# Mutating a nanobody against flavodoxin

The target is flavodoxin: MNKPLVAYFSASGTTAKAAAVLAQATKADIYEIVPETPYTPADLDWTDRSSRTTKEKNDPSFRPAIGSKSLDVSPYDTIYLGFPIWWYTAPSIIKTFLESHDFSGKTIVLFATSGGSGLGSTAKDLQPSCPGATIKSGKLLNGRQTVESATKWLNSFK

The starting nanobody, numbered sequentially along its chain: QVQLQESGGGLVQPGGSLRLSCAASGSSISIYAVGWYRQAPGKQRELVAAITSGGSTNYADSVKGRFTISRDNAKNTVYLQMNSLKPEDTAVYYCTAGRLDRPPGYWGQGTQVTVSS

Structure prediction before any mutation:
Amino acid sequence: MNKPLVAYFSASGTTAKAAAVLAQATKADIYEIVPETPYTPADLDWTDRSSRTTKEKNDPSFRPAIGSKSLDVSPYDTIYLGFPIWWYTAPSIIKTFLESHDFSGKTIVLFATSGGSGLGSTAKDLQPSCPGATIKSGKLLNGRQTVESATKWLNSFK
Amino acid sequence: QVQLQESGGGLVQPGGSLRLSCAASGSSISIYAVGWYRQAPGKQRELVAAITSGGSTNYADSVKGRFTISRDNAKNTVYLQMNSLKPEDTAVYYCTAGRLDRPPGYWGQGTQVTVSS
Repeated sequence: MNKPLVAYFSASGTTAKAAAVLAQATKADIYEIVPETPYTPADLDWTDRSSRTTKEKNDPSFRPAIGSKSLDVSPYDTIYLGFPIWWYTAPSIIKTFLESHDFSGKTIVLFATSGGSGLGSTAKDLQPSCPGATIKSGKLLNGRQTVESATKWLNSFK
Repeated sequence: QVQLQESGGGLVQPGGSLRLSCAASGSSISIYAVGWYRQAPGKQRELVAAITSGGSTNYADSVKGRFTISRDNAKNTVYLQMNSLKPEDTAVYYCTAGRLDRPPGYWGQGTQVTVSS
């Protein structure tokens, strides 16, 4: 049984908390996807036409740079990939992460945090960034998670 | 959790007017900024108008002077008054709500606006 990887991007810490619980429940290694240039609150003001988030949203080819340590994904068969829902899909840095590694033959299970929207068509949106991977639309992990609640989800999902 | 429902779309001739409504349920909208986005076929969703919880507004250049966003917190509803409509305004219009320190995560299902002679 290969150890899974939990990889996540977190802007406010909410996804980070969910990822930590999921890593405990699966005994996974954990990896934070950190932007080279951190987002500020002004960067994330979506009502401002000139904000960083608005410019990135309007450029579907944009790939924010990752500043995290190098990662070797070859040991992992299963990756739990976590992020806040931004607008209706994953933040574009998730595409940077997927395009930076070879995930062919691997299973990617999405989990997300948000104020209400689900994963929707996110798996379809991400598939071009990881050819040869199997992407499964996992679960919206809003609210407090425990090892028990995460384990129940993992057992019911599979 | 807030749920959003758009209404007021339809078919209208150039020069006409429509008023879109974004009704919220499940939570008060008063603490959120609310935005109207539109998506024309083959294009990305673009911000049309936004109103903060404090009432400040922002408009896309293409709609300034023609569109007005307003909020009625007592009715838990945000409106988009669209005047002097043009064929270029044809799109699905989506309402979204959220805080200013993160991209929005609450979306309606959209309402179609078609401007055609």

Every structure and outcome here is a prediction model's view of the interface, not a laboratory measurement.

## Y106F

In the binder's CDR3 loop, Y106 rests on target G115 and G116 and hydrogen-bonds to the G115 backbone. What happens without its hydroxyl?

The mutant comes out ahead in the prediction and is carried forward. F106 also reaches target S117, as does a backbone hydrogen bond from binder W107. The ring's fit apparently matters more than the hydroxyl.

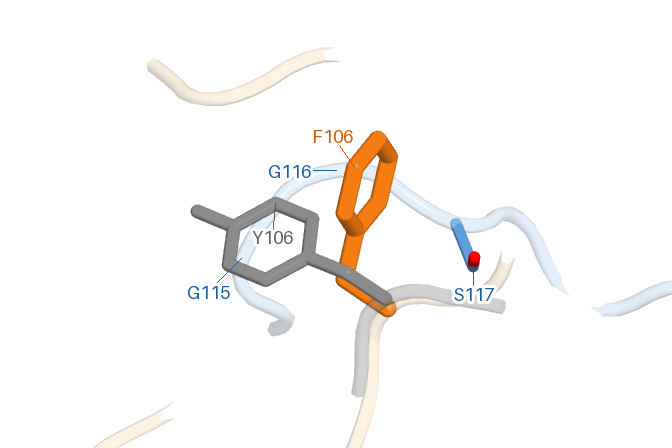
Y106F beside target G115, G116 and S117, with the old side chain gray, the new orange and the target blue. Dashes in these pictures mark polar contacts in a single prediction; only those that persist from model to model count as bonds in the text.

## P103Y + G105M + F106Q

In CDR3, P103 nestles against target L44, T53, W86 and W87, G105 grazes the target's S114–S117 segment, and F106 lies against it. How do three replacements fare?

The predicted loss is large. No reliable pose emerges, so contacts cannot explain it.

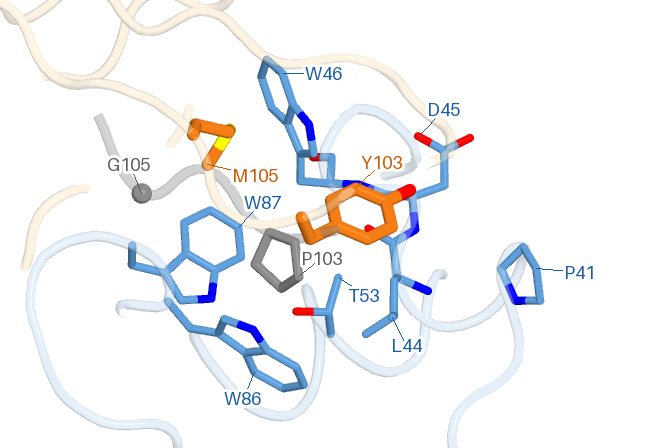
P103Y + G105M laid onto the earlier design's pose, near target L44, W86 and W87.

## L100R + D101Y

CDR3's L100 touches target D45 and T47, while D101 touches target P41. What follows from adding a positive charge and removing a negative one?

This mutant is superior by the score, and both mutations stay. R100 forms a salt bridge with target D45 and backbone hydrogen bonds with W46, while Y101 contacts P41 and D45. Either mutation could suit this acidic spot.

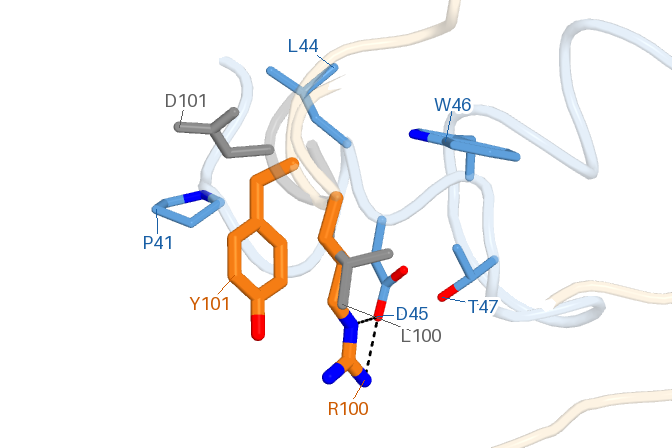
L100R + D101Y near target P41, D45 and W46.

## G98N + Y101H

In CDR3, G98 skims target W46, and Y101 covers P41 and D45. Do more polar residues matter here?

The prediction is about level, and neither is adopted. N98 and H101 keep the same contacts, suggesting that either ring serves at 101.

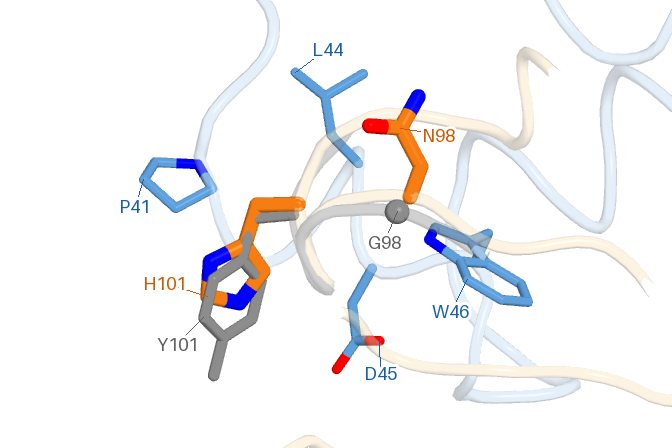
G98N + Y101H near target P41, D45 and W46.

## I31D + R99L + P104D

CDR1's I31 has no lasting target contact. In CDR3, R99's backbone bonds to target W46, and P104 sits against W46 and W87. How does a more negative binder do?

It brings a predicted gain and becomes the best design so far. D31 stays unengaged, and L99 keeps the backbone bond. D104 touches target I85 and hydrogen-bonds to the backbone of G115, G116 and S117, while binder P103 gains a backbone bond to W87. Carboxylates suit exposed backbone NH groups, so D104 is the likeliest contributor, though it is not tested alone.

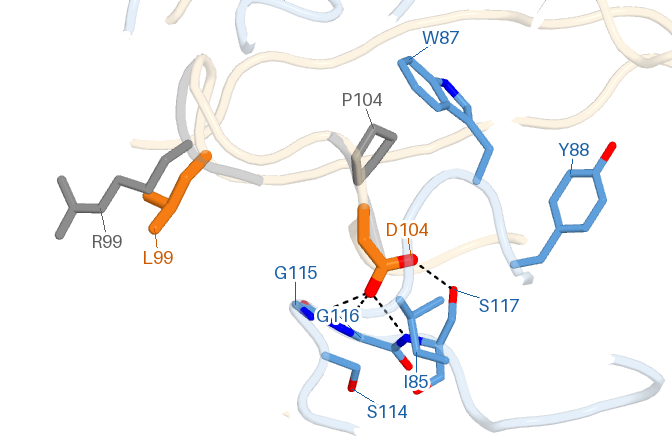
R99L + P104D with target I85, W87 and G115–S117.

## G35A + A50D

CDR1's G35 brushes target W46, and CDR2's A50 rests on target T47. What does enlarging both do?

The mutant falls far behind in the prediction, without a dependable pose. Crowding or burial of a charge is possible, but no contacts confirm either.

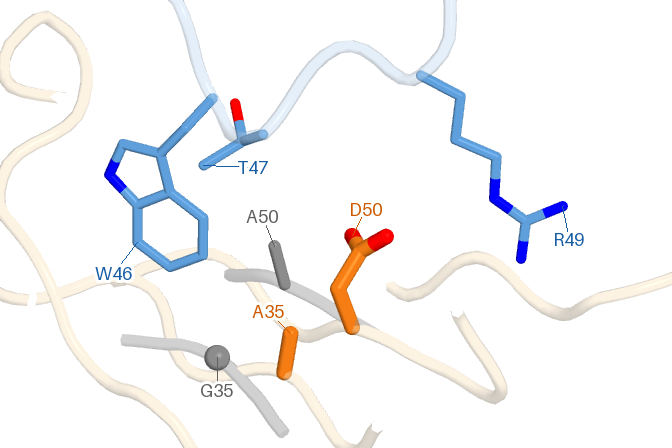
G35A + A50D near target W46, T47 and R49.

## A33M + Y59E + R100K

CDR1's A33 contacts target W46, CDR2's Y59 grazes target R49, and R100 pairs with target D45. What comes of changing all three loops?

The result is far inferior by the score. Its placement is too uncertain to show which mutation is responsible.

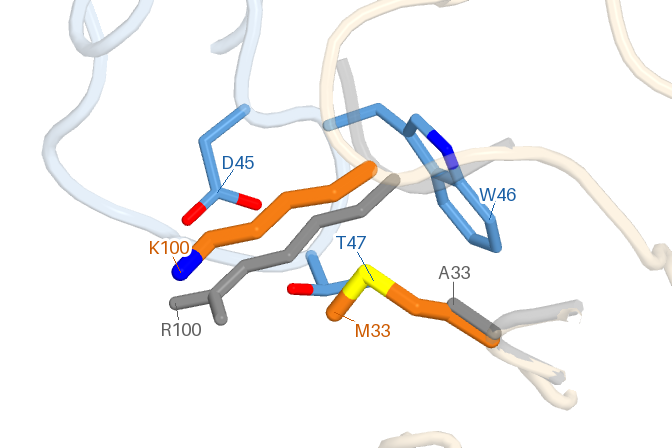
A33M + R100K near target D45, W46 and T47.

## R100K + D104G

Binder R100 pairs with target D45, and D104 bonds to target G115–S117. Can lysine and glycine do these jobs?

The pair brings a predicted loss. K100 preserves arginine's contacts, whereas G104 bonds through its backbone and no longer lies against I85. That points tentatively to the missing aspartate.

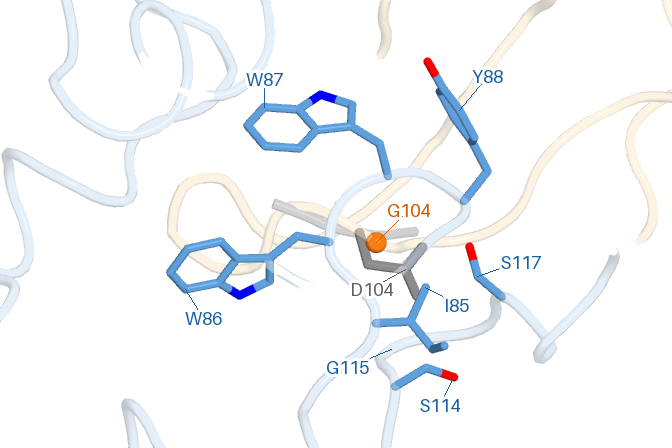
D104G near target I85, G115 and S117.

## Y101H + D104T

Binder Y101 touches target P41 and D45, while D104 holds target G115–S117. What about histidine with threonine?

This mutant comes out far behind in the prediction. H101 retains only P41, and T104 gives up aspartate's hydrogen bonds, touching target W46 instead. Since histidine was tolerated earlier, threonine is the stronger suspect.

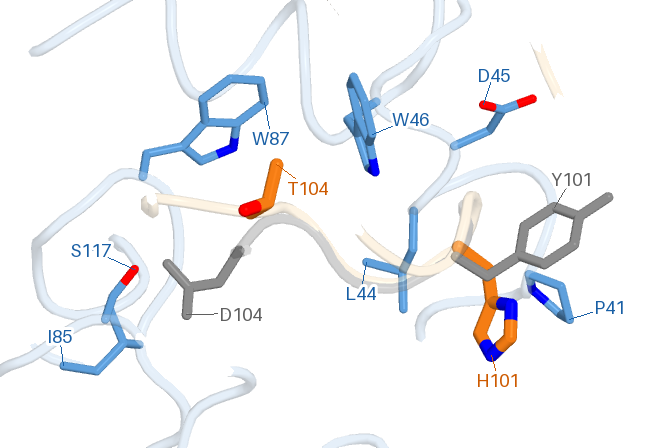
Y101H + D104T with target P41, D45, W46 and S117.

## N58F + F106L

CDR2's N58 touches target T47 and hydrogen-bonds to its backbone, while F106 rests on target G116. What if one position gains a ring and the other loses one?

A large predicted loss follows. Both replacements touch the same partners, but the bond from 58 disappears, and binder D104 loses its bonds to the G116 and S117 backbone. Either mutation may contribute.

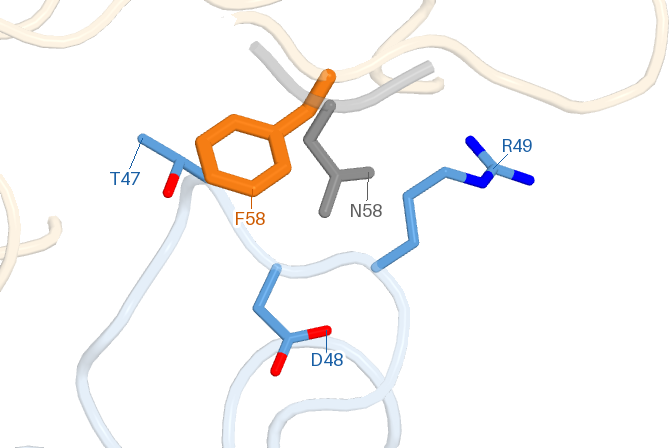
N58F beside target T47, D48 and R49.

## Y59H + T96I + G98S

Binder Y59 skims target R49. In CDR3, T96 rests on target W46, which G98 only brushes. How do these positions respond?

The mutant is inferior by the score. H59's backbone bonds to R49, and I96 and S98 both contact W46, but binder Y37 loses its hydrogen bond to target W87. Extra bulk around W46 may unsettle neighboring contacts.

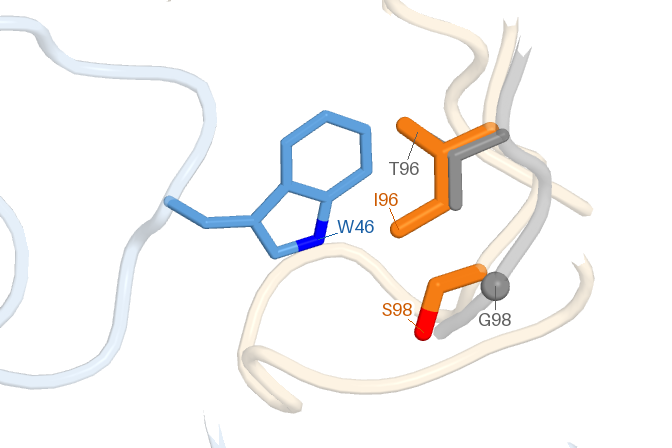
T96I + G98S beside target W46.

## N58Y

Binder N58 bonds to the backbone of target T47. Can tyrosine, also a hydrogen-bond donor, stand in?

Alone, it causes a large predicted loss. Y58 touches T47 without that bond, and binder D104 loses contacts too. As with phenylalanine, a bulky ring seems unable to reproduce the small amide's geometry.

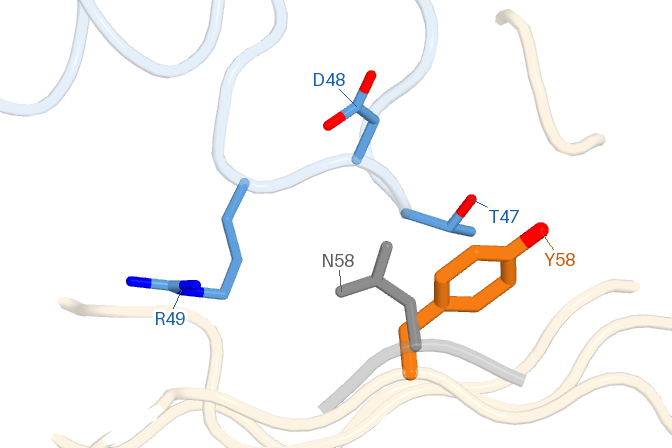
N58Y beside target T47, D48 and R49.

## L99P + R100L + D104S

Binder L99 bonds through its backbone to target W46, R100 pairs with D45, and D104 engages G115–S117. How does a stiffer, less charged loop fare?

By the score, it is far inferior. P99 keeps the backbone bond, but L100 cannot form the salt bridge and S104 makes only glancing contacts. Losing both charged anchors plausibly explains this.

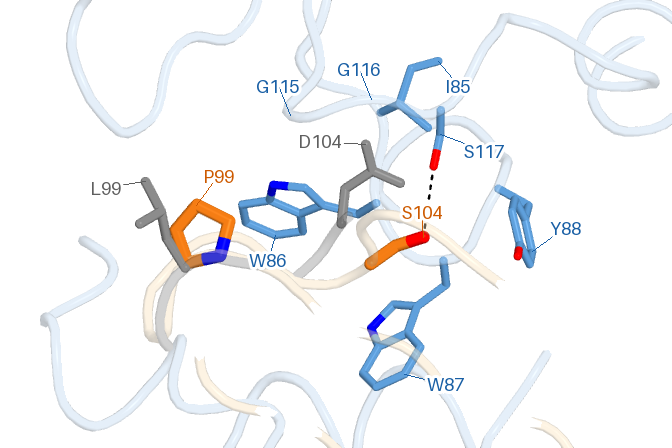
L99P + D104S with target W87, Y88 and G115–S117.

## L99R + Y101D + D104P

Binder L99 meets target W46, Y101 covers P41 and D45, and D104 bonds to G115–S117. What if all three revert to their starting residues?

The mutant comes out behind the best design so far in the prediction. R99 keeps the backbone bond, D101 touches only P41, and P104 returns to target W46 and W87. The contacts surrendered at 101 and 104 are the probable cost.

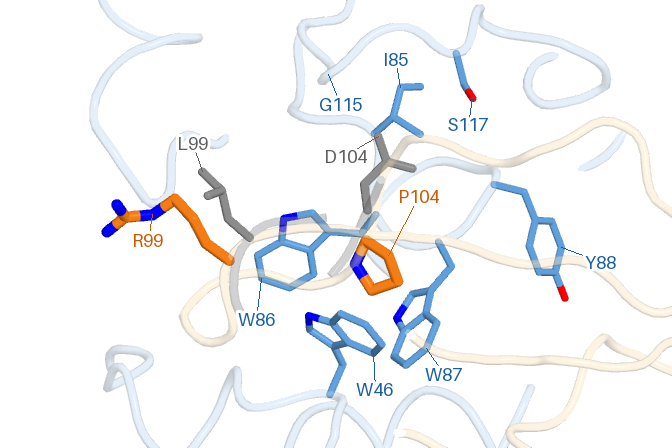
L99R + D104P with target W46, W87 and G115.

## V34W + Y59L + F106L

CDR1's V34 and CDR2's Y59 lightly touch target W46 and R49 respectively, and F106 lies on target G116. What does reshaping these side chains do?

The predicted loss is large. W34 and L59 remain marginal, L106 shifts to G115, and binder D104 loses its side-chain bond there. F106L has now twice accompanied a disturbed D104, though never alone.

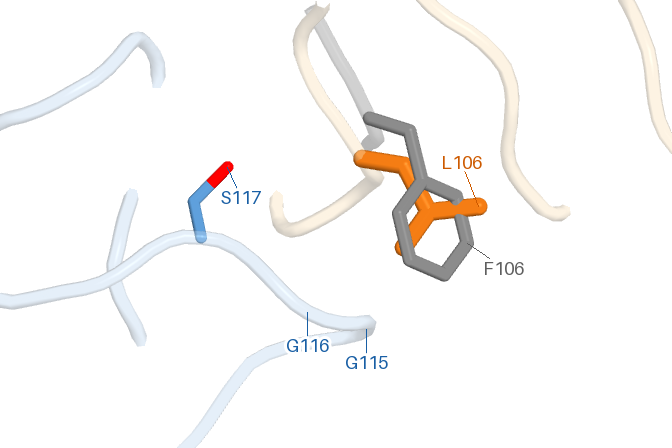
F106L beside target G115, G116 and S117.

## L99I + Y101I + D104E

Binder L99 contacts target W46, Y101 touches P41 and D45, and D104 bonds to G115–S117. How do two isoleucines and a longer acid compare?

They come out far behind in the prediction. I99 keeps its backbone bond, and I101 loses D45. E104 touches target P84 and bonds to G115 only through its backbone, suggesting that length matters as well as charge.

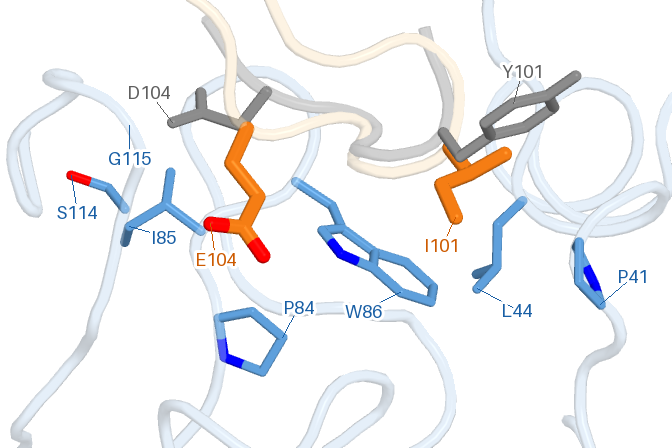
Y101I + D104E with target P41, P84 and G115.

## What flavodoxin wants from a binder

The best design overall carries I31D + R99L + L100R + D101Y + P104D + Y106F. It is far superior to the start by the score, with a confidently predicted interface.

Its sequence is: QVQLQESGGGLVQPGGSLRLSCAASGSSISDYAVGWYRQAPGKQRELVAAITSGGSTNYADSVKGRFTISRDNAKNTVYLQMNSLKPEDTAVYYCTAGLRYRPDGFWGQGTQVTVSS

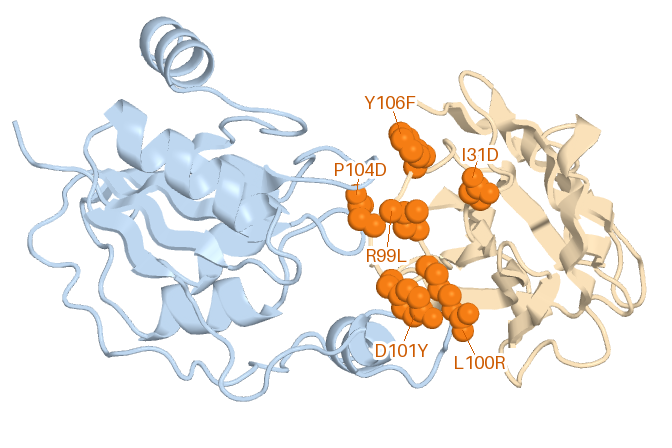
The final complex, with the target pale blue, the binder pale orange and the mutated side chains as orange spheres.

The predictions favor a CDR3 that engages two target patches. Toward G115–S117, they prefer a short carboxylate at binder position 104 and phenylalanine at 106. Toward P41 and D45, they prefer a positive side chain at 100 and an aromatic ring at 101. In CDR2, they favor the small amide of N58 against the backbone of target T47. Only the preferences at 58 and 106 rest on single mutations; the others are inferred from combinations.

Around the target's W46, W87 and Y88, the favored design retains binder A33, Y37, T96, P103 and W107 as packing partners. The predictions argue against rings at 58, against replacing D104 and, less certainly, against enlarging the small residues facing target W46 and T47.